Side-chain substitutions in a minibinder against a Bacilli protein

The target was a putative restriction endonuclease domain-containing protein from Bacilli.

Target sequence: MSTPQFDRKLSYSDYLLWDDEERIEIIDGIPYNMSPAPSTKHQQVSMNLSFQLMNFFKERNCQVFAAPFDVRLFSKGKKNDEVFNVVQPDISVICDTNKLDDQGCIGSPDFIIEILSPSSVKMDKIVKRNLYEKANVKEYWIVDILNKLIEVYYLDSKNQYGKPLFFTIEDDIKSYFFGGLEINLKEIF

Starting binder sequence: SEEKKRELVREIRKLKNLKELLKLMRENREYFGGLAEEVTEAYEKGQLTPLQLGYKIASHMRGRGYFESEEEFAEIFKKIHKLFKEAMQ

All structures and outcomes described here were computed predictions, and binding was never measured.

1. In comparison to the starting design, the first reference, the binder carrying Y55->Q/H60->Y/R64->F/E71->D showed a loss of predicted affinity. Glutamine at 55 still hydrogen-bonded to the target backbone but lacked the tyrosine's packing against target F6. Phenylalanine at 64 exchanged a salt bridge with target D7 for contact with target T3, while binder positions 60 and 71 made little contact before or after. Either the lost ring or the lost charge could have been responsible.

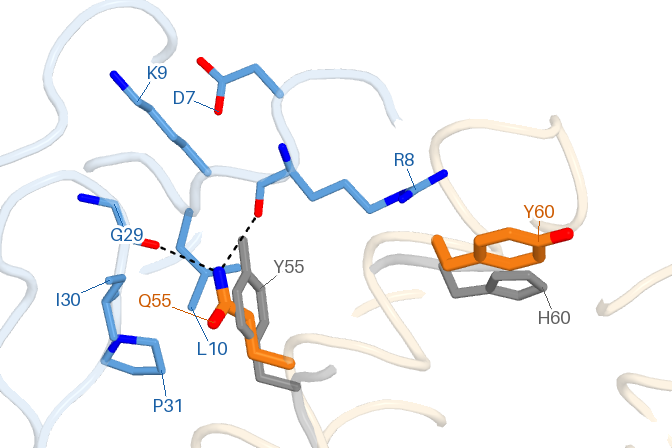
Y55->Q/H60->Y, with old side chains in gray, new ones in orange, and target residues including D7, R8, L10 and P31 in blue. Dashes in these pictures mark polar contacts in a single prediction; the text follows the consensus of the predictions, so the two can differ.

2. Of the reference and the candidate carrying H60->Y alone, neither was predicted to be the better binder. Histidine and tyrosine both only grazed target D7, and the reference was retained. This suggested that the preceding loss had involved the other substitutions.

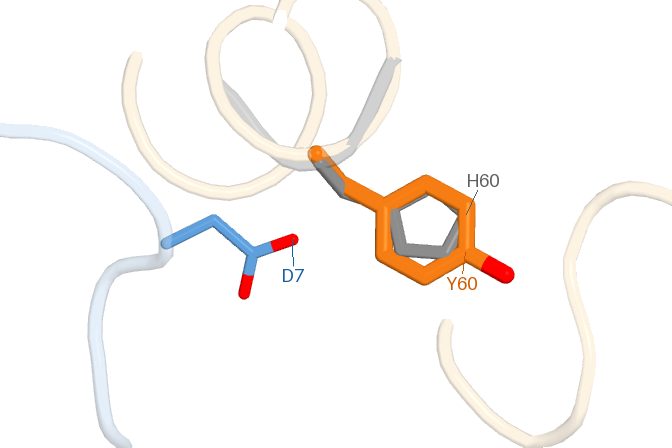
H60->Y beside target D7.

3. On the next prediction, L51->N would make binding much weaker. The leucine, on binder helix 4, had lain against target W18, I24, P31, Y32 and N33, whereas the candidate could not be placed reliably on the target. A polar amide was probably a poor match for this largely hydrophobic patch, since burying it means giving up hydrogen bonds to water.

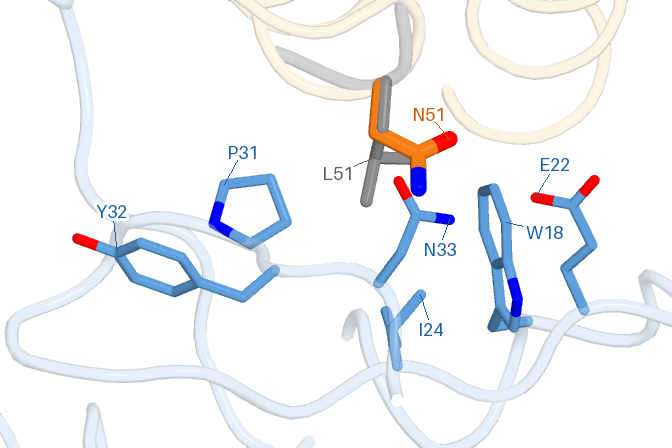
L51->N laid onto the reference pose, with target W18, I24, P31, Y32 and N33.

4. Relative to the reference, the binder carrying S59->W showed a large loss of predicted affinity. The serine had sat close to target F6, D7 and R8 while making little contact, and no dependable binding arrangement emerged with tryptophan. The space between helix 4 and this target loop may have been too narrow for an indole ring.

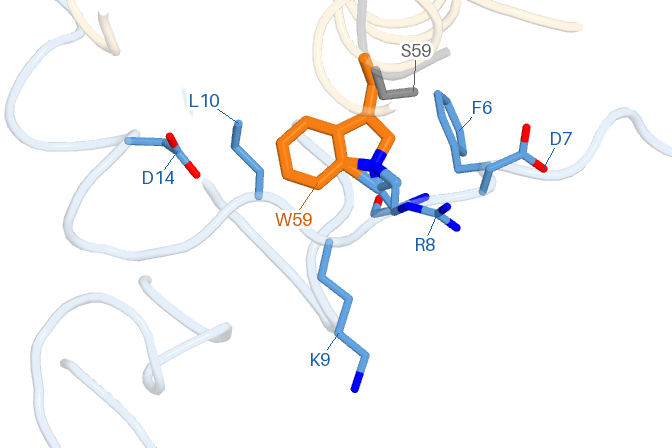
S59->W with target F6, D7, R8 and K9.

5. Between the reference and the S59->R/R62->Y/F77->V/K78->E candidate, the better predicted binder was the reference, by far. Binder F77 had packed against target L10 and W18, and binder R62 and K78 had formed salt bridges with target D14 and D19, respectively. The candidate's position was too uncertain to assign new contacts. Crowding at 59, reduced hydrophobic bulk at 77 and poorer charge pairing were all plausible causes.

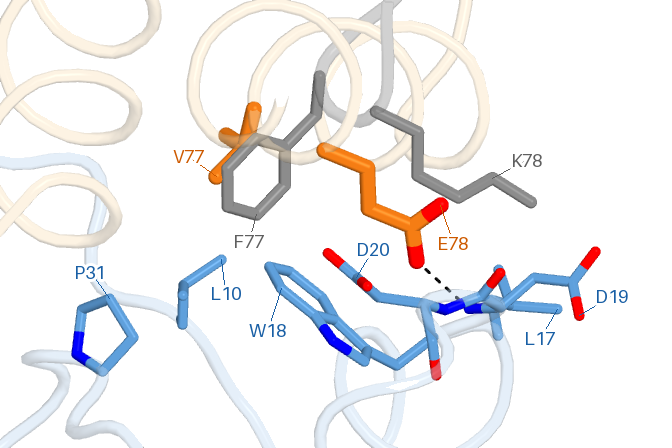
F77->V/K78->E with target L10, W18, D19 and D20.

6. As modelled, Y55->F would make binding much stronger, and this candidate became the reference. Removing the hydroxyl eliminated hydrogen bonds to the backbone of target R8 and L10, but the ring stayed against target F6, L10 and P31 and added K9. Binder S59 now rested on target R8, and binder R62 was no longer in close like-charge approach to that arginine. The hydroxyl may have cost more to bury and accommodate than its hydrogen bonds repaid.

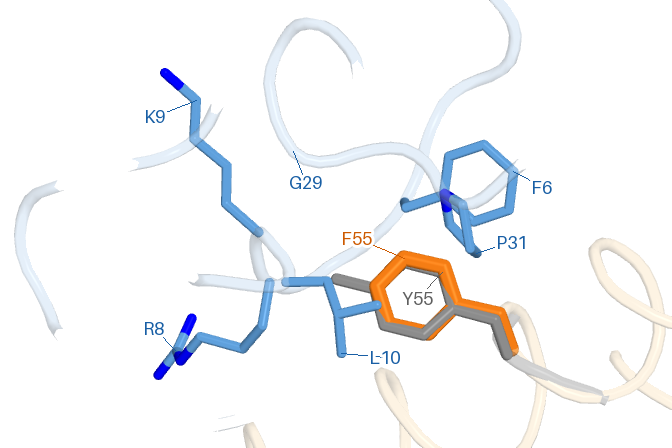
Y55->F among target F6, R8, K9, L10 and P31.

7. Compared with the new reference, the binder carrying G63->L/E70->Y lost predicted affinity. Leucine touched target D7 in place of the glycine's backbone hydrogen bond to target R8, and tyrosine lay against target S13 and L17, where glutamate had only brushed L17. Although other contacts appeared, binder S59 lost its packing on target R8, and the charge of binder R62 again came close to that arginine. These shifts may have outweighed the added contacts.

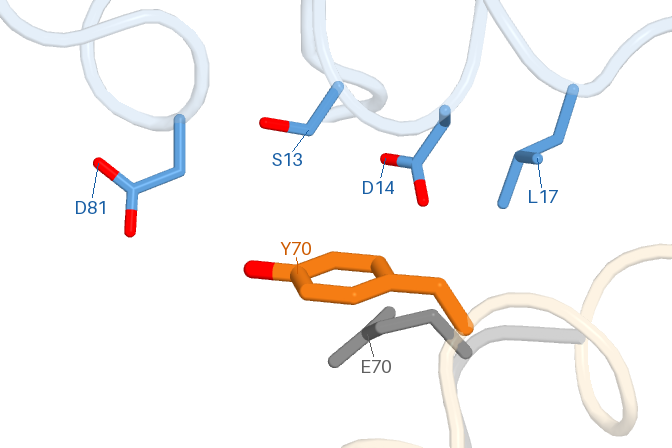
E70->Y with target S13, D14, L17 and D81.

8. Of the reference and the G63->A/E70->K candidate, the better predicted binder was the candidate, which was carried forward. Alanine contacted target D7, lysine contacted target S13, and binder S59 gained a hydrogen bond to the backbone of target D7. Alanine generally stabilizes a helix relative to glycine while adding little bulk, and a positive charge at 70 might have suited the nearby target D14. The two contributions could not be separated.

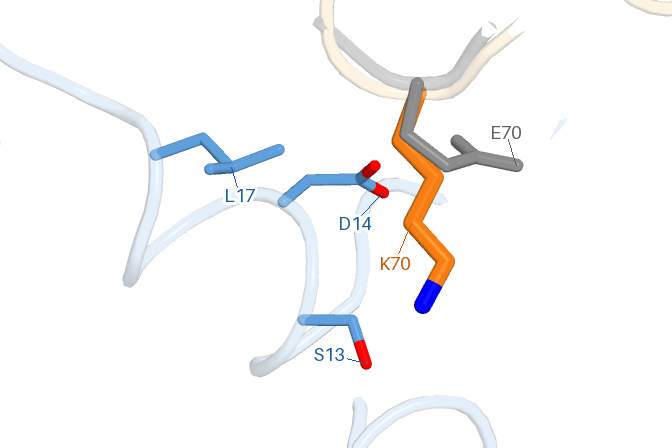
E70->K with target S13, D14 and L17.

9. According to the prediction, L51->F/K78->G would make binding far weaker. In the reference, binder L51 occupied the patch around target W18 and P31, and binder K78 paired with target D19. No trustworthy complex was obtained for the candidate. The ring may have fitted the patch poorly, while glycine removed a charge and could have loosened helix 5.

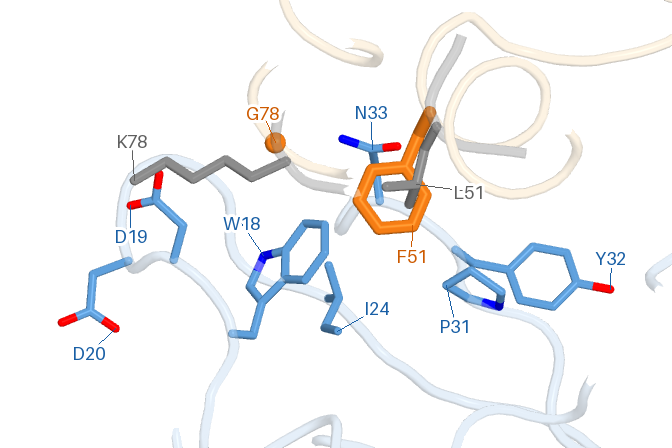
L51->F/K78->G with target W18, D19, P31 and Y32.

10. Against the reference, the binder carrying Q47->F/L48->E/L51->E/H60->N showed a steep fall in predicted affinity. Binder Q47 and H60 had been marginal to the interface, but binder L48 had covered target P4 and F6, and binder L51 the patch around target W18. The candidate's binding mode was unresolved. Replacing both leucines with carboxylates, which are costly to bury against nonpolar surfaces, was a likely but unisolated cause.

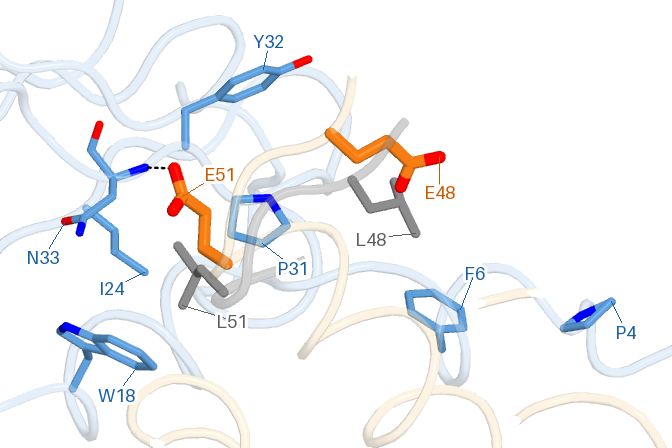
L48->E/L51->E with target P4, F6, W18 and P31.

11. When the reference was set beside the Y43->M/H60->Y/K70->R/H81->Y candidate, the prediction favored the candidate, which replaced it. Where lysine had touched only target S13, arginine at 70 hydrogen-bonded to target S11, formed a salt bridge with target D14 and packed along target S13, D14 and L17. Tyrosine at 81 turned the histidine's glancing contacts into packing against target W18 and E22 and hydrogen bonds to target E22 and N33. Binder Y60 leaned on target D7, and position 43 remained without a stable target contact. The greater reach and hydrogen-bonding capacity at 70 and 81 offered a reasonable explanation, although neither substitution was tested alone.

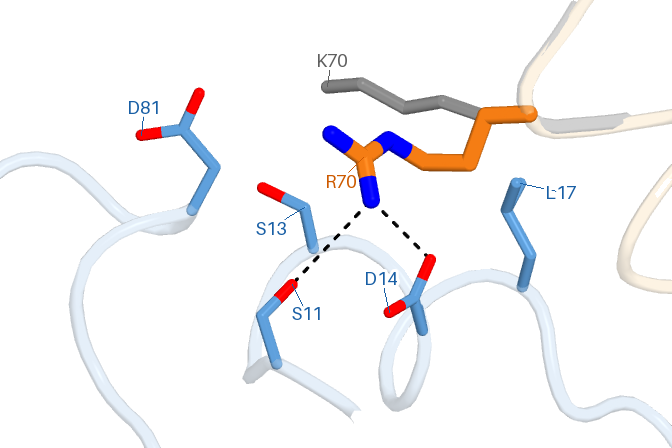
K70->R with target S11, S13, D14 and L17.

12. On this prediction, F55->L/K56->I/R62->N/A63->Y would weaken binding greatly. Leucine at 55 kept contact with target L10 and P31 but not F6, isoleucine at 56 lost the hydrogen bond to the backbone of target Q5, and asparagine at 62 gave up the salt bridge with target D14. Tyrosine at 63 met target P4 and F6 instead of R8, and binder R64 parted from target D7. So many changed partners suggested that the target's N-terminal loop had been displaced.

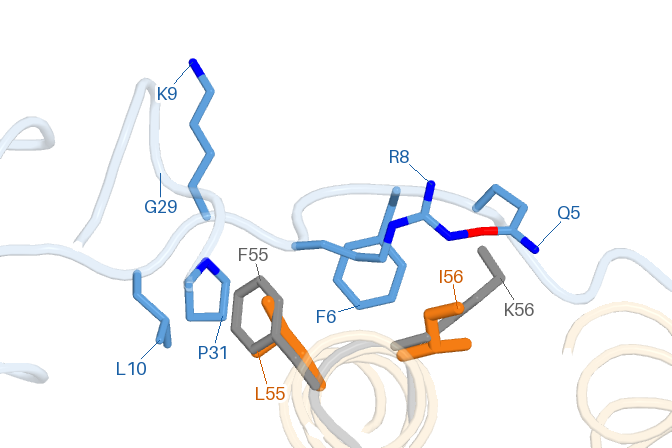
F55->L/K56->I with target Q5, F6, R8, L10 and P31.

13. In comparison to the reference, the binder carrying L51->N/S59->R/Y60->F/R70->E showed a large loss of computed affinity. Its placement was unreliable, so only the former contacts could be interpreted. Asparagine at 51 had already been damaging alone, arginine at 59 replaced a small residue bonded to the backbone of target D7, and glutamate at 70 reversed the charge that had paired with target D14. Each could have contributed.

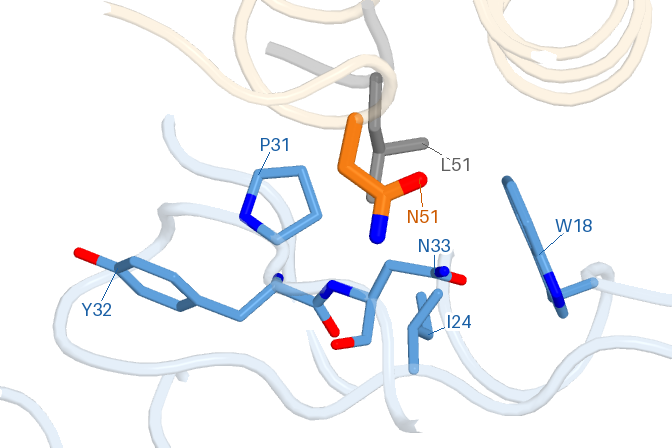
L51->N with target W18, I24, P31, Y32 and N33.

14. Of the reference and the single L51->F candidate, the reference was predicted to be much the better binder. Phenylalanine retained the leucine's contacts with target W18, P31, Y32 and N33 and even added I24. However, binder Q52 lost both its contact with target I30 and its hydrogen bond to the backbone of target P31, and binder F77 moved from target L10 to P31. The larger ring apparently fitted at its neighbors' expense, implying that this site required a particular shape as well as hydrophobicity.

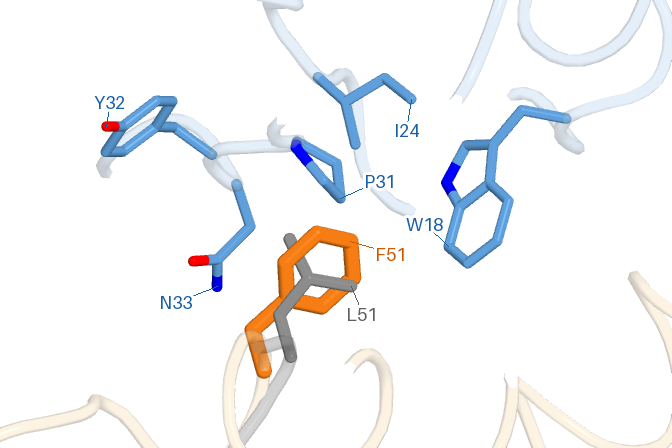
L51->F among target W18, I24, P31, Y32 and N33.

15. As computed, K56->L/R62->K/F73->T/Y81->N would make binding much weaker. Leucine at 56 lay on target P4 and F6 without the hydrogen bond to target Q5, and lysine at 62, though still positive, did not keep the salt bridge with target D14. Threonine at 73 no longer reached target L10 or D14, and asparagine at 81 only skimmed target W18. Both helices thus lost contacts, and no single substitution could be blamed.

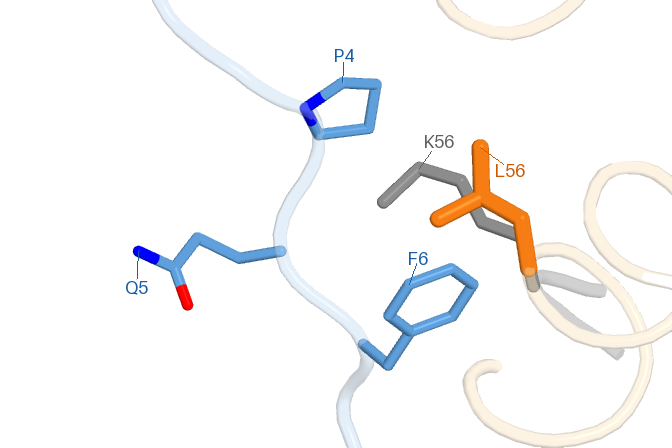
K56->L with target P4, Q5 and F6.

16. Relative to the reference, the binder carrying Q52->V showed lower predicted affinity. Glutamine had packed against target F6 and I30 and hydrogen-bonded to the backbone of target P31, whereas valine scarcely reached I30 and P31. Binder S59 also lost its hydrogen bond to target D7, and binder A63 its contact with target R8. Both the length and the amide of glutamine appeared to be useful.

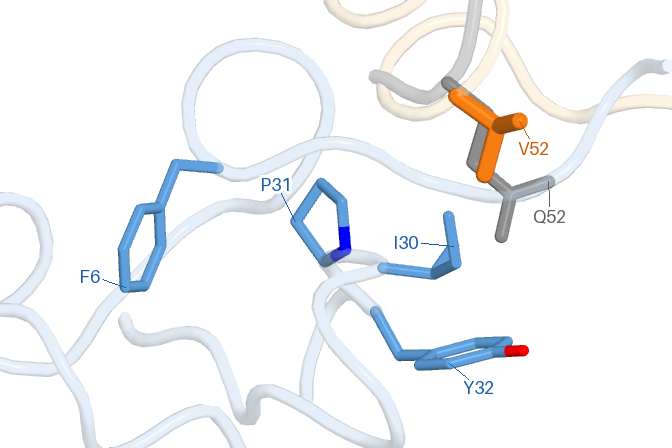
Q52->V with target F6, I30, P31 and Y32.

17. Between the reference and the Q52->I candidate, the better predicted binder was the reference. Isoleucine preserved the contact with target F6, but not the contact with target I30 or the hydrogen bond to target P31. Binder L48 also left target P4, and binder S59 again lost its hydrogen bond. Together with the valine result, this suggested that a branched nonpolar side chain could not stand in for glutamine here.

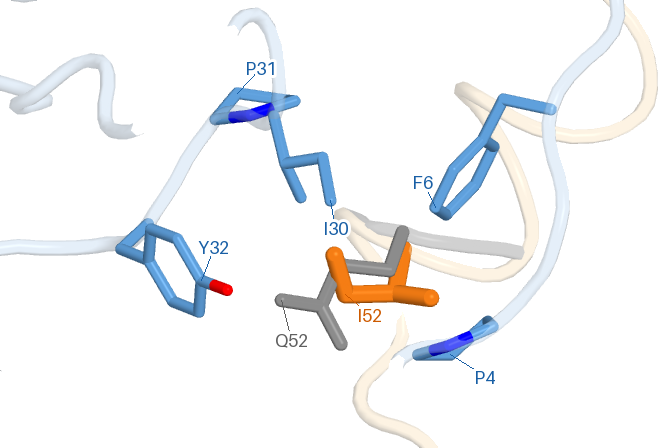
Q52->I with target P4, F6, I30 and P31.

18. On this prediction, R70->Y/F77->W would make binding far weaker. Tyrosine at 70 touched only target L17, forfeiting the arginine's polar bonds to target S11 and D14. Tryptophan at 77 kept target L10 and W18 and added P31, but binder S59 and Y81 lost hydrogen bonds to target D7 and N33, and binder R62 again approached the like-charged target R8. The missing charge, the extra bulk or both may have unsettled the interface.

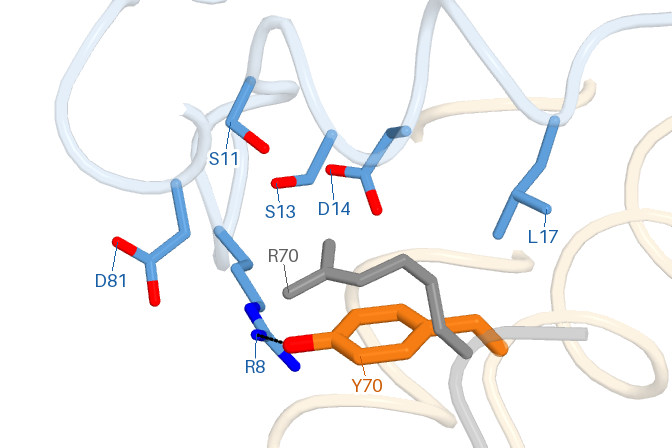
R70->Y with target S11, S13, D14 and L17.

The best design overall was candidate 11, which had accumulated Y43->M/Y55->F/H60->Y/G63->A/E70->R/H81->Y. It was predicted to bind far better than the starting design, and its interface was modelled with confidence.

Final binder sequence: SEEKKRELVREIRKLKNLKELLKLMRENREYFGGLAEEVTEAMEKGQLTPLQLGFKIASYMRARGYFESREEFAEIFKKIYKLFKEAMQ

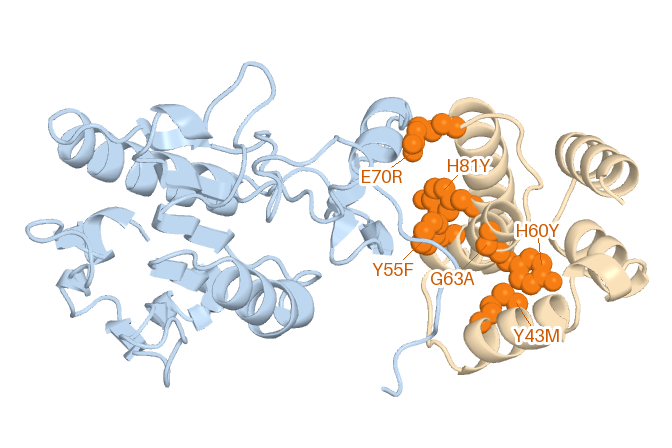
The whole final complex, with the target in pale blue, the binder in pale orange and the side chains that differ from the start as orange spheres.

Taken together, the predictions favored a closely fitted hydrophobic center. At binder position 51, facing target W18, P31 and Y32, leucine was strongly preferred to both asparagine and phenylalanine. At 55, facing target F6, L10 and P31, phenylalanine in place of tyrosine gave the only gain traceable to a single substitution. Glutamine was preferred at 52, where it bonded to the target backbone, and the small serine at 59. Binder F73 and F77 completed the packing around target L10, although they were varied only in combinations.

Around this center, and on the weaker evidence of grouped substitutions, the predictions favored alanine at binder position 63, tyrosine at 81, lysine at 56 and positive side chains opposite the target's acidic residues. Binder R62 and R70 paired with target D14, binder R64 with target D7, and binder K78, K82 and K85 with the target loop bearing D19, D20 and E22. The predictions disfavored polar or aromatic residues at 51, branched nonpolar residues at 52, bulk at 59, and combinations that removed these salt bridges. Added contact did not by itself improve predicted binding, particularly when neighboring residues lost their own.